# A nanobody on the helix and sheet of CopZ

How do you hold on to a surface crowded with carboxylates? Charged groups are comfortable in water, and a binder that covers them has to repay the water it displaces. It can offer opposite charges or hydrogen bonds, or it can lean on the small nonpolar patches in between.

That is the problem posed by our target, the copper chaperone CopZ from Paenibacillaceae. Our site spans a helix bearing Lys22 and Glu25 and a sheet bearing Glu36, Asp38 and Glu47, in the following chain.

Let me write out the whole target: MEVTNMKANLIVEGMHCGGCAKKVETSVENVGASCEVDLASKSVAVEFDDNKVSLDEIKEAINKTGYKVN

The binder is a 125-residue nanobody, and it starts as: QVQLVESGGGSVQAGGSLRLSCAASGNIRSLKAMGWFRQGPGKEREGVASITRLFGRTYYTDSVKGRFTISQDNAKNTIYLQMNSLKPEDTAMYFCAGRTESSDYYDDPKDYDYWGRGTQVTVSS

Computed backbone of the complex, before any changes:
């Protein structure tokens, strides 16, 4: 089994607290990606299998939470 | 569903060095961070150092800054604690721990979901 995971760092506006970060984390995890949020830098690191989910799908999931991906 | 196995503990003279390892297996992609805690005789378990999986951000308790370094090798799913300039007060059981939730603080043992069995570090004067 080959495992080739993609990684990306996204800037997400509007996250001001841990609850905001949790909403974003949950949205990314629901589409099958791993993530880590850093509130201070407004950064969301994502790791995903690009055969199962695209970066665009991850961005769309985050945008649906109401927090805007740049 | 995550197993953590520590190694590298032992006895050294003050001023010496040790390197602890903690290998993670199982559902390791659920982990947001891993870290080291320690518990000395008659003391509560305290955070020593932690590292986040994706960004690799590190956190240290004040008493070890400049002496201890946490690192990770994501290809081996392993974290390390390089302990230099060891002091008798560093004597403790050292535990590897893993957590599945992000936080602003990484030093509270109640926030960690998985724990190793511990490895003893003894520093003699």
């Amino acid at each position: 089994m080959e495992v080739t995971n993609m990684k990306a760092n996204l800037i997400v506006e509007g996250m001001h607290c841990g609850g905001c970060a949790k909403k974003v984390e949950t949205s990314v995890e629901n589409v099958g990606a791993s993530c880590e949020v850093d509130l201070a830098s407004k950064s969301v690191a994502v790791e995903f299998d690009d055969n199962k989910v695209s970066l665009d799908e991850i961005k769309e999931a985050i945008n649906k939470t109401g927090y805007k991906v740049n | 569903q995550v197993q953590l196995v520590e190694s590298g503990g032992g006895s050294v003279q003050a001023g010496g060095s040790l390197r602890l390892s903690c290998a993670a297996s199982g559902n390791i992609r659920s982990l947001k961070a891993m870290g080291w805690f320690r518990q000395g005789p008659g003391k509560e378990r305290e955070g020593v150092a932690s590292i986040t999986r994706l960004f690799g951000r590190t956190y240290y308790t004040d008493s070890v800054k400049g002496r201890f370094t946490i690192s990770q090798d994501n290809a081996k799913n392993t974290i390390y604690l390089q302990m230099n300039s060891l002091k008798p007060e560093d004597t403790a059981m050292y535990f590897c721990a893993g957590r599945t939730e992000s936080s602003d603080y990484y030093d509270d043992p109640k926030d960690y979901d998985y724990w190793g069995r511990g490895t003893q570090v003894t520093v003699s004067s």

Numbering runs sequentially along each chain, with no antibody scheme. Every structure I describe, and every gain, loss or tie, is a computed estimate rather than a measurement. Each variant is built on the best design so far, which I call the reference, and compared with it.

## Three loops at the site

We begin with K32H/F55L/S102P, a swap in each binding loop. In CDR1, Lys32 forms a salt bridge with the target's Glu29 and a hydrogen bond to the Cys35 backbone. In CDR2, Phe55 lies across the target's Glu36, Val37, Asp38, Ser43 and Ala45, and in CDR3, Ser102 hydrogen-bonds to its Glu25. Predicted affinity improves, and this variant becomes the reference.

The pose shifts. His32 now hydrogen-bonds to Glu25 and rests on Glu36. Leu55 keeps a backbone hydrogen bond to Glu36 and covers just that residue and Ala45, while Pro102 settles against Ala21, Lys22, Glu25 and Val37. The binder's Arg53 trades the target's Glu47 for Glu29, and its Glu101 loses a salt bridge to Lys22. Burying the proline ring may help, but with three swaps together, I can't credit any one.

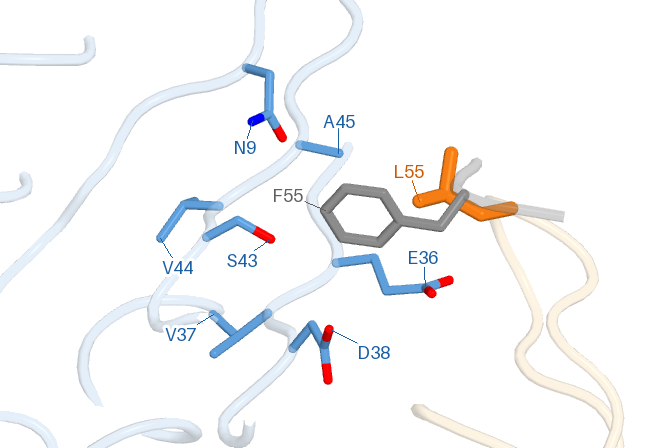
F55L is shown with the target's Glu36, Val37, Asp38 and Ala45, with the old side chain gray, the new one orange and target residues blue. These views use one predicted model apiece and draw its polar contacts as dashes; some don't hold up in repeat predictions, and the text doesn't count them.

## CDR2 along the strand

Now take L55N, at the leucine that covers the target's Glu36 and Ala45. Against the reference, it is predicted to lose heavily on binding. No reliable pose emerges, so there are no new contacts to read. Asparagine is about leucine's size but polar, which suggests that the nonpolar surface matters.

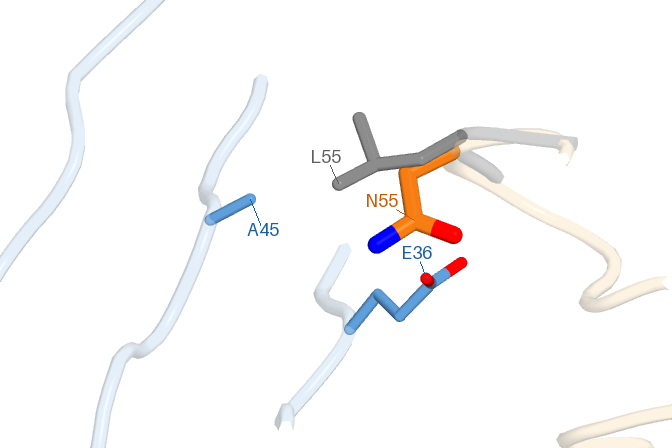
L55N is overlaid on the reference pose, beside the target's Glu36 and Ala45.

Next door is L54S. Leu54 lies against the target's Ser34, Cys35, Glu36 and Glu47, and its backbone hydrogen-bonds to Glu36. Following this swap, the target is expected to be bound far more weakly, and the complex is left uncertain. Serine has the same backbone to offer but is probably too small to cover that stretch of sheet.

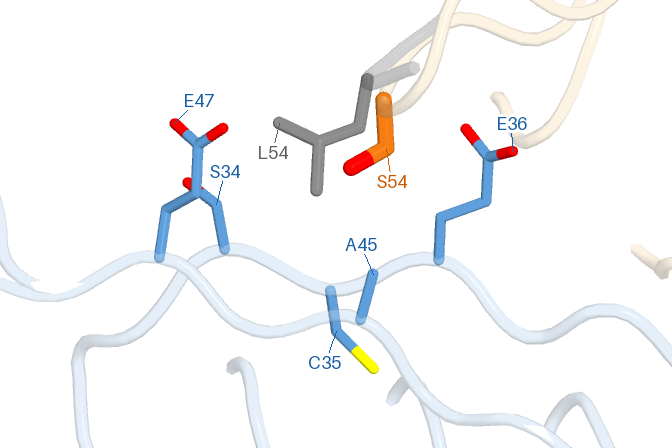
L54S is overlaid on the reference pose, near the target's Ser34, Cys35, Glu36 and Glu47.

L54R puts a positive charge in place of that same leucine, between the target's Glu36 and Glu47. Predicted affinity worsens, though less than with serine, and the placement is again doubtful. A longer chain and a complementary charge may recover something, but apparently not the fit of a compact, branched hydrocarbon.

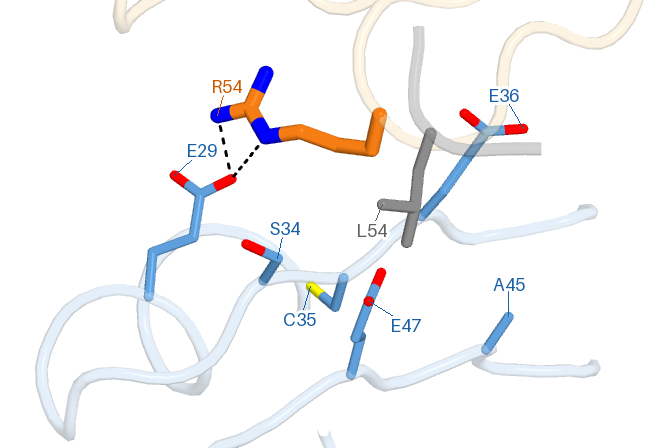
L54R is shown with the target's Ser34, Cys35, Glu36 and Glu47.

## The CDR3 rim

S103R changes a serine that only grazes the target's Leu39. Against the reference, it likely loses on computed binding. The arginine merely brushes Gly18 and Leu39, and the binder's neighboring Asp104 loses its hydrogen bond to the target's Ala40 backbone. My reading is that the swap disturbs the loop and brings nothing in exchange.

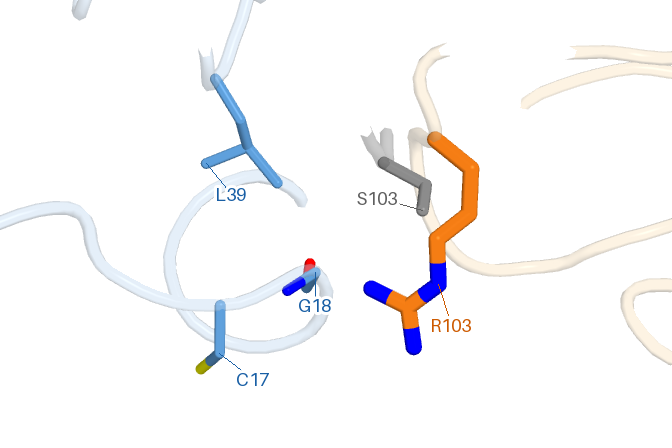
S103R is shown with the target's Cys17, Gly18 and Leu39.

## Around Glu36 and Val37

With L55D, we return to the leucine over the target's Glu36 and Ala45. The target is now predicted to be bound much worse, with no dependable pose. Aspartate removes nonpolar surface, as asparagine does, and it may also be repelled by Glu36.

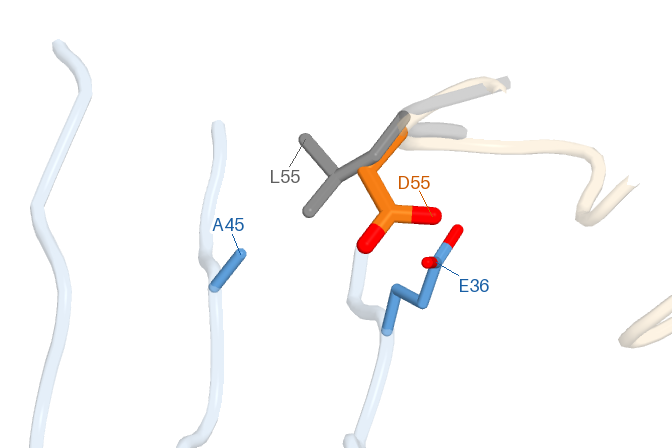
L55D is overlaid on the reference pose, next to the target's Glu36 and Ala45.

Consider R29N/H32Y/P102K. Arg29 has only a glancing contact with the target's Glu29, His32 bonds to Glu25, and Pro102 sits between the helix and Val37. Predicted affinity drops sharply, and the binder finds no convincing position. Tyrosine and lysine may both be too big for their places, but the three effects can't be separated.

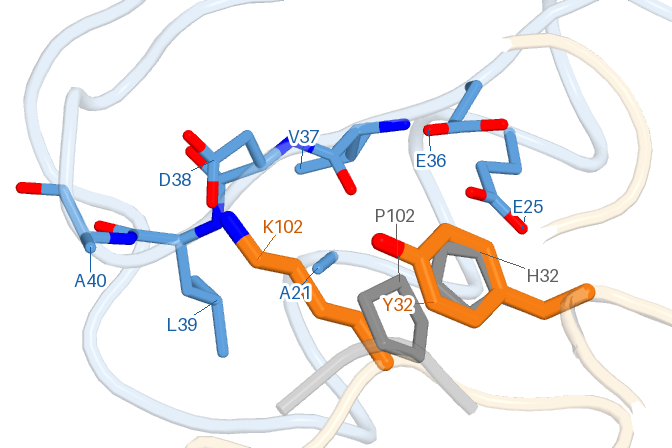
P102K and H32Y are overlaid on the reference pose, among the target's Ala21, Glu25, Glu36 and Val37.

T52K replaces a CDR2 threonine that both touches the target's Glu36 and hydrogen-bonds to it. Against the reference, it is expected to lose by a wide margin, and its pose is unresolved. Lysine beside glutamate sounds attractive, but threonine already supplies a partner at close range, and a long chain probably has no room there.

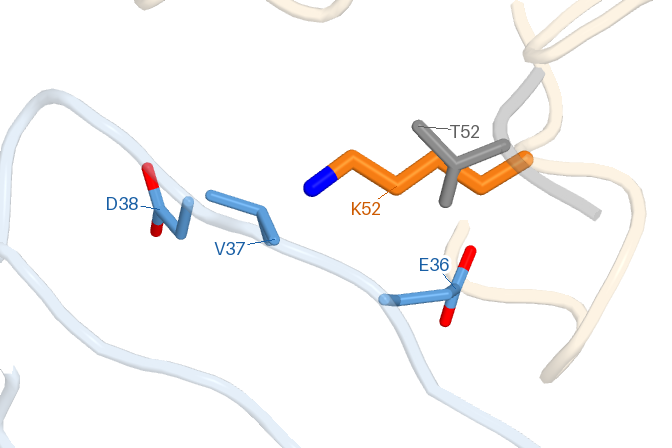
T52K is shown with the target's Glu36, Val37 and Asp38.

L55F restores the original phenylalanine where leucine now meets the target's Glu36 and Ala45. Following this reversal, modelled binding is far weaker, with no trustworthy complex. Notice that phenylalanine makes broad contact in the starting design. The shifted pose seems to need leucine's size and shape as well as its nonpolar character.

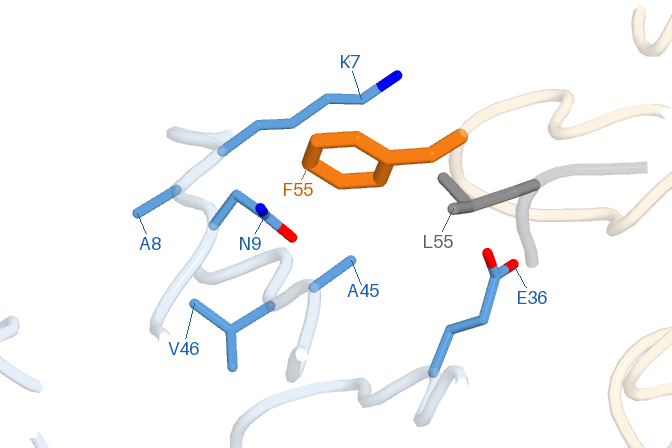
L55F is shown with the target's Asn9, Glu36 and Ala45.

H32K/L55F/P102E replaces the histidine on the target's Glu25, the leucine on Ala45 and the proline on Val37. Predicted affinity falls steeply, and the arrangement cannot be pinned down. L55F alone already causes a large loss. A glutamate near the target's Glu25 could add repulsion, but this variant can't establish that.

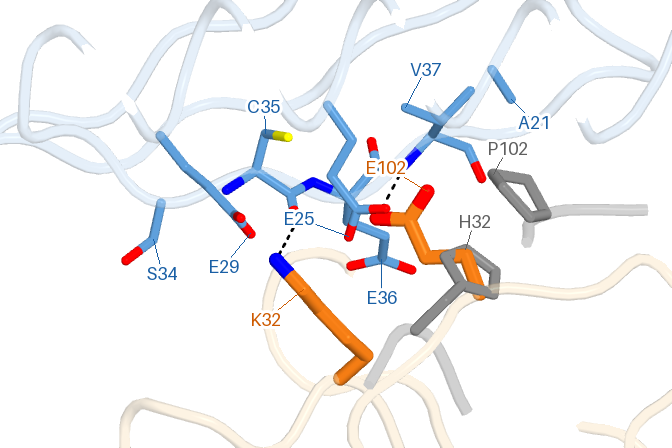
P102E and H32K are shown with the target's Ala21, Glu25, Glu36 and Val37.

T52H/L55H/R57Y stays within CDR2. Thr52 and Leu55 both hold the target's Glu36, while Arg57 rests on Asp38 and forms a salt bridge with it. Against the reference, the variant is a heavy loser on predicted binding, without a credible pose. Three rings may crowd the strand, and the arginine's charge is gone too; I can't apportion the cost.

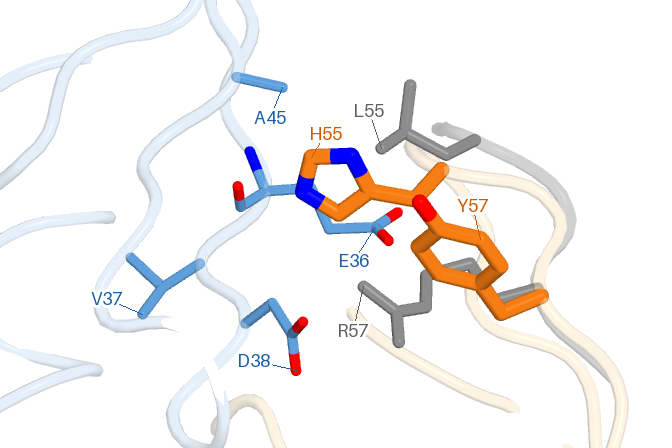
R57Y and L55H are overlaid on the reference pose, along the target's Glu36, Val37, Asp38 and Ala45.

P102T changes only the proline nestled against the target's Ala21, Lys22, Glu25 and Val37. The target is expected to be bound far less well, and no clear pose survives. Threonine is similar in size, so bulk is an unlikely explanation. Proline probably contributes both a nonpolar ring and a constrained backbone that holds CDR3 in shape.

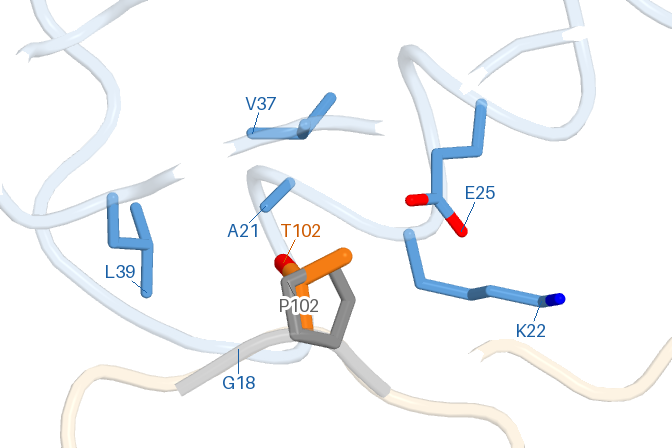
P102T is overlaid on the reference pose, by the target's Ala21, Lys22, Glu25 and Val37.

T52M/L55Q/G56K alters three residues around the target's Glu36: the hydrogen-bonding threonine, the leucine, and a glycine that hardly reaches it. Predicted affinity worsens greatly, and the geometry is uncertain. Methionine lacks the hydroxyl, glutamine is polar, and lysine restricts the backbone more than glycine does. Any of these could contribute.

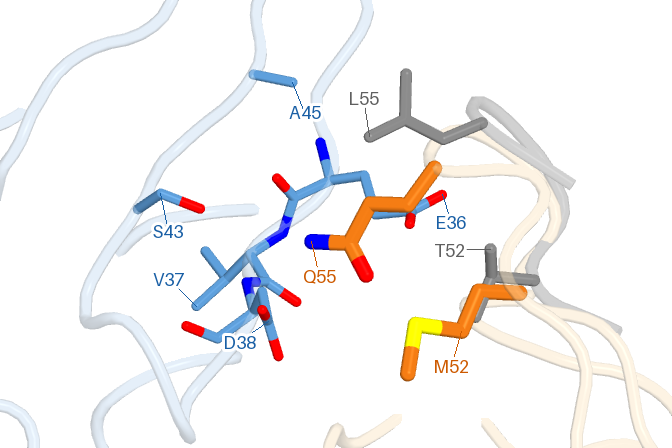
L55Q and T52M are overlaid on the reference pose, near the target's Glu36, Val37, Asp38 and Ala45.

## Facing the helix

Now S30N/L54F/P102F. Ser30, in CDR1, makes a backbone hydrogen bond to the target's Lys22; Leu54 covers the strand from Ser34 to Glu36, and Pro102 meets the helix and Val37. Against the reference, the variant likely loses badly on modelled binding, with no settled pose. Both phenylalanines are nonpolar, so excess bulk is a plausible cause, though no swap is isolated.

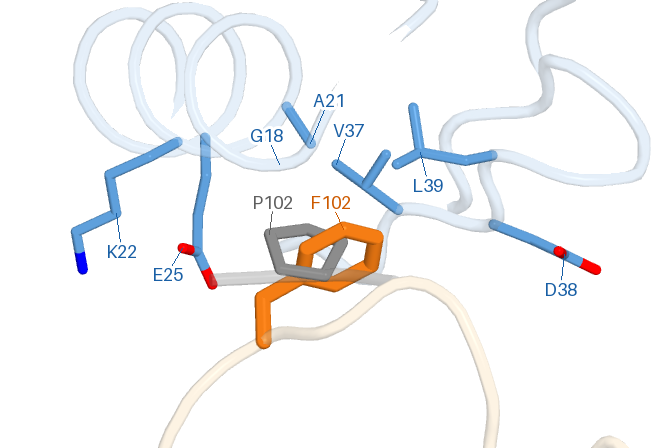
P102F is shown with the target's Ala21, Lys22, Glu25 and Val37.

H32K, on its own, returns lysine to the position where histidine bonds to the target's Glu25 and touches Glu36. Following the swap, binding is predicted to be weaker, and the pose is no longer secure. Even between two glutamates, a flexible positive charge seems less useful than a compact ring that holds its hydrogen bond in place.

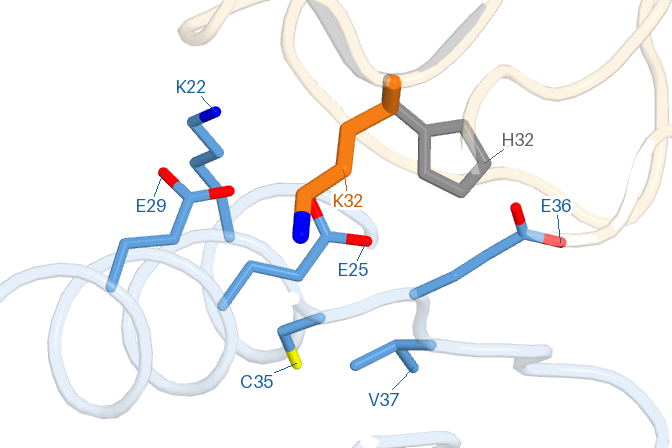
H32K is overlaid on the reference pose, among the target's Glu25, Glu29, Cys35 and Glu36.

S30T/H32N/L54K changes the serine bonded to the target's Lys22, the histidine bonded to Glu25 and the leucine on the strand. Predicted affinity is much lower, and I have no reliable contacts to describe. Lysine at position 54 may share arginine's difficulty, but the CDR1 swaps could matter as well.

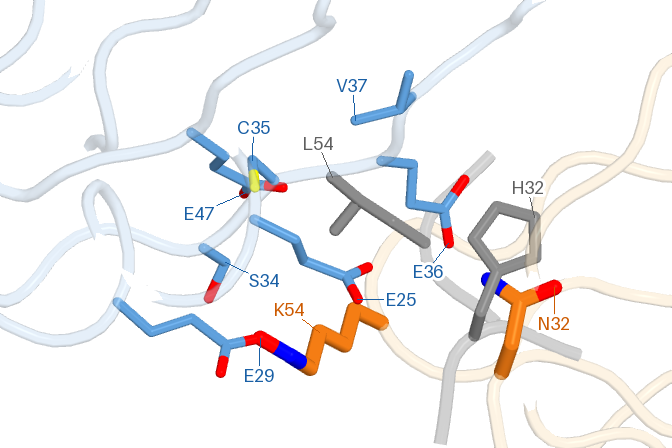
L54K and H32N are shown with the target's Glu25, Cys35, Glu36 and Glu47.

S30Y/T100W/P102W introduces three large aromatics. Ser30 and Thr100 each make a backbone hydrogen bond to the target's Lys22, and Pro102 lies against that same residue. Against the reference, the variant is predicted to fall far behind, with no well-defined complex. Together, these rings may keep the loops from approaching the helix.

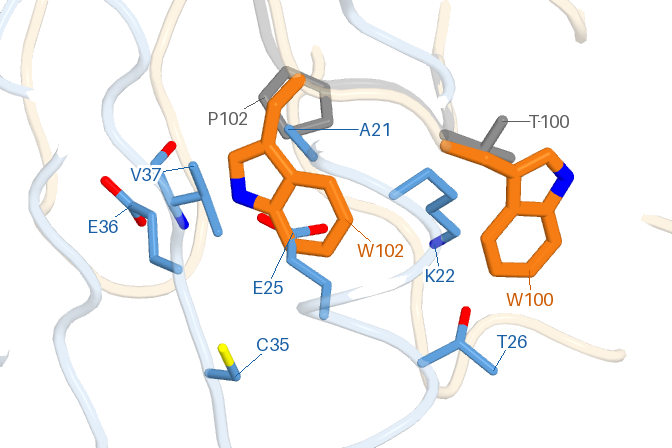
P102W and T100W are overlaid on the reference pose, around the target's Ala21, Lys22, Glu25 and Val37.

## Beside Leu39 and Ala40

D104F replaces the CDR3 aspartate that touches the target's Ala40 and hydrogen-bonds to its backbone. Following this swap, the target is predicted to be bound far better, and the variant becomes the reference.

Phe104 lies against both Leu39 and Ala40. The aspartate's hydrogen bond is gone, as is the salt bridge from the binder's Arg53 to the target's Glu29. Covering two nonpolar side chains likely outweighs both losses, and removing a negative charge near an acidic surface may help too.

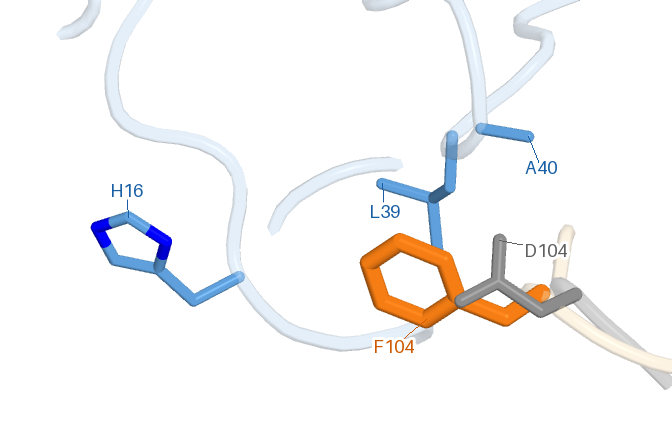
D104F is shown with the target's His16, Leu39 and Ala40.

## The whole interface

The best design overall carries K32H/F55L/S102P/D104F. Its predicted binding is far better than the starting design's, although the modelled interface is only moderately certain.

Here is its sequence: QVQLVESGGGSVQAGGSLRLSCAASGNIRSLHAMGWFRQGPGKEREGVASITRLLGRTYYTDSVKGRFTISQDNAKNTIYLQMNSLKPEDTAMYFCAGRTEPSFYYDDPKDYDYWGRGTQVTVSS

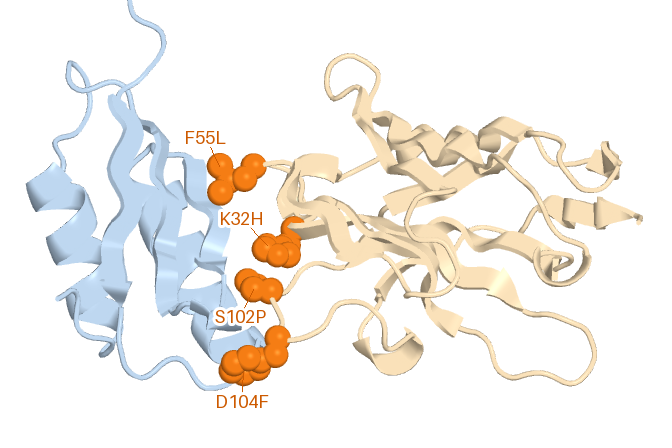
The final complex has the target in pale blue, the binder in pale orange and the side chains that differ from the start as orange spheres.

So what does this target want? Along its sheet, the predictions favor leucines at binder positions 54 and 55, each providing nonpolar cover and a backbone hydrogen bond to Glu36. Beside them, they favor the short hydroxyl side chain of Thr52. Arg57 pairs with the target's Glu36 and Asp38, though it is never tested alone.

Toward the helix, the predictions favor His32 as a partner for Glu25 and Pro102 against Ala21, Lys22 and Val37. The binder's Ser30 and Thr100 hold Lys22 through their backbones, while its Glu101 meets Gly18, Gly19 and Lys22. At position 104, they favor an aromatic ring over the target's Leu39 and Ala40.

They disfavor small polar or charged replacements for the two leucines, phenylalanine at 55, and giving up the proline. Nor does an acidic target simply reward positive charge: lysine at 32 or 52 and arginine at 54 or 103 each lower predicted affinity. The computed preference is for compact, well-fitted side chains in the center, with a larger nonpolar one on the patch at the rim.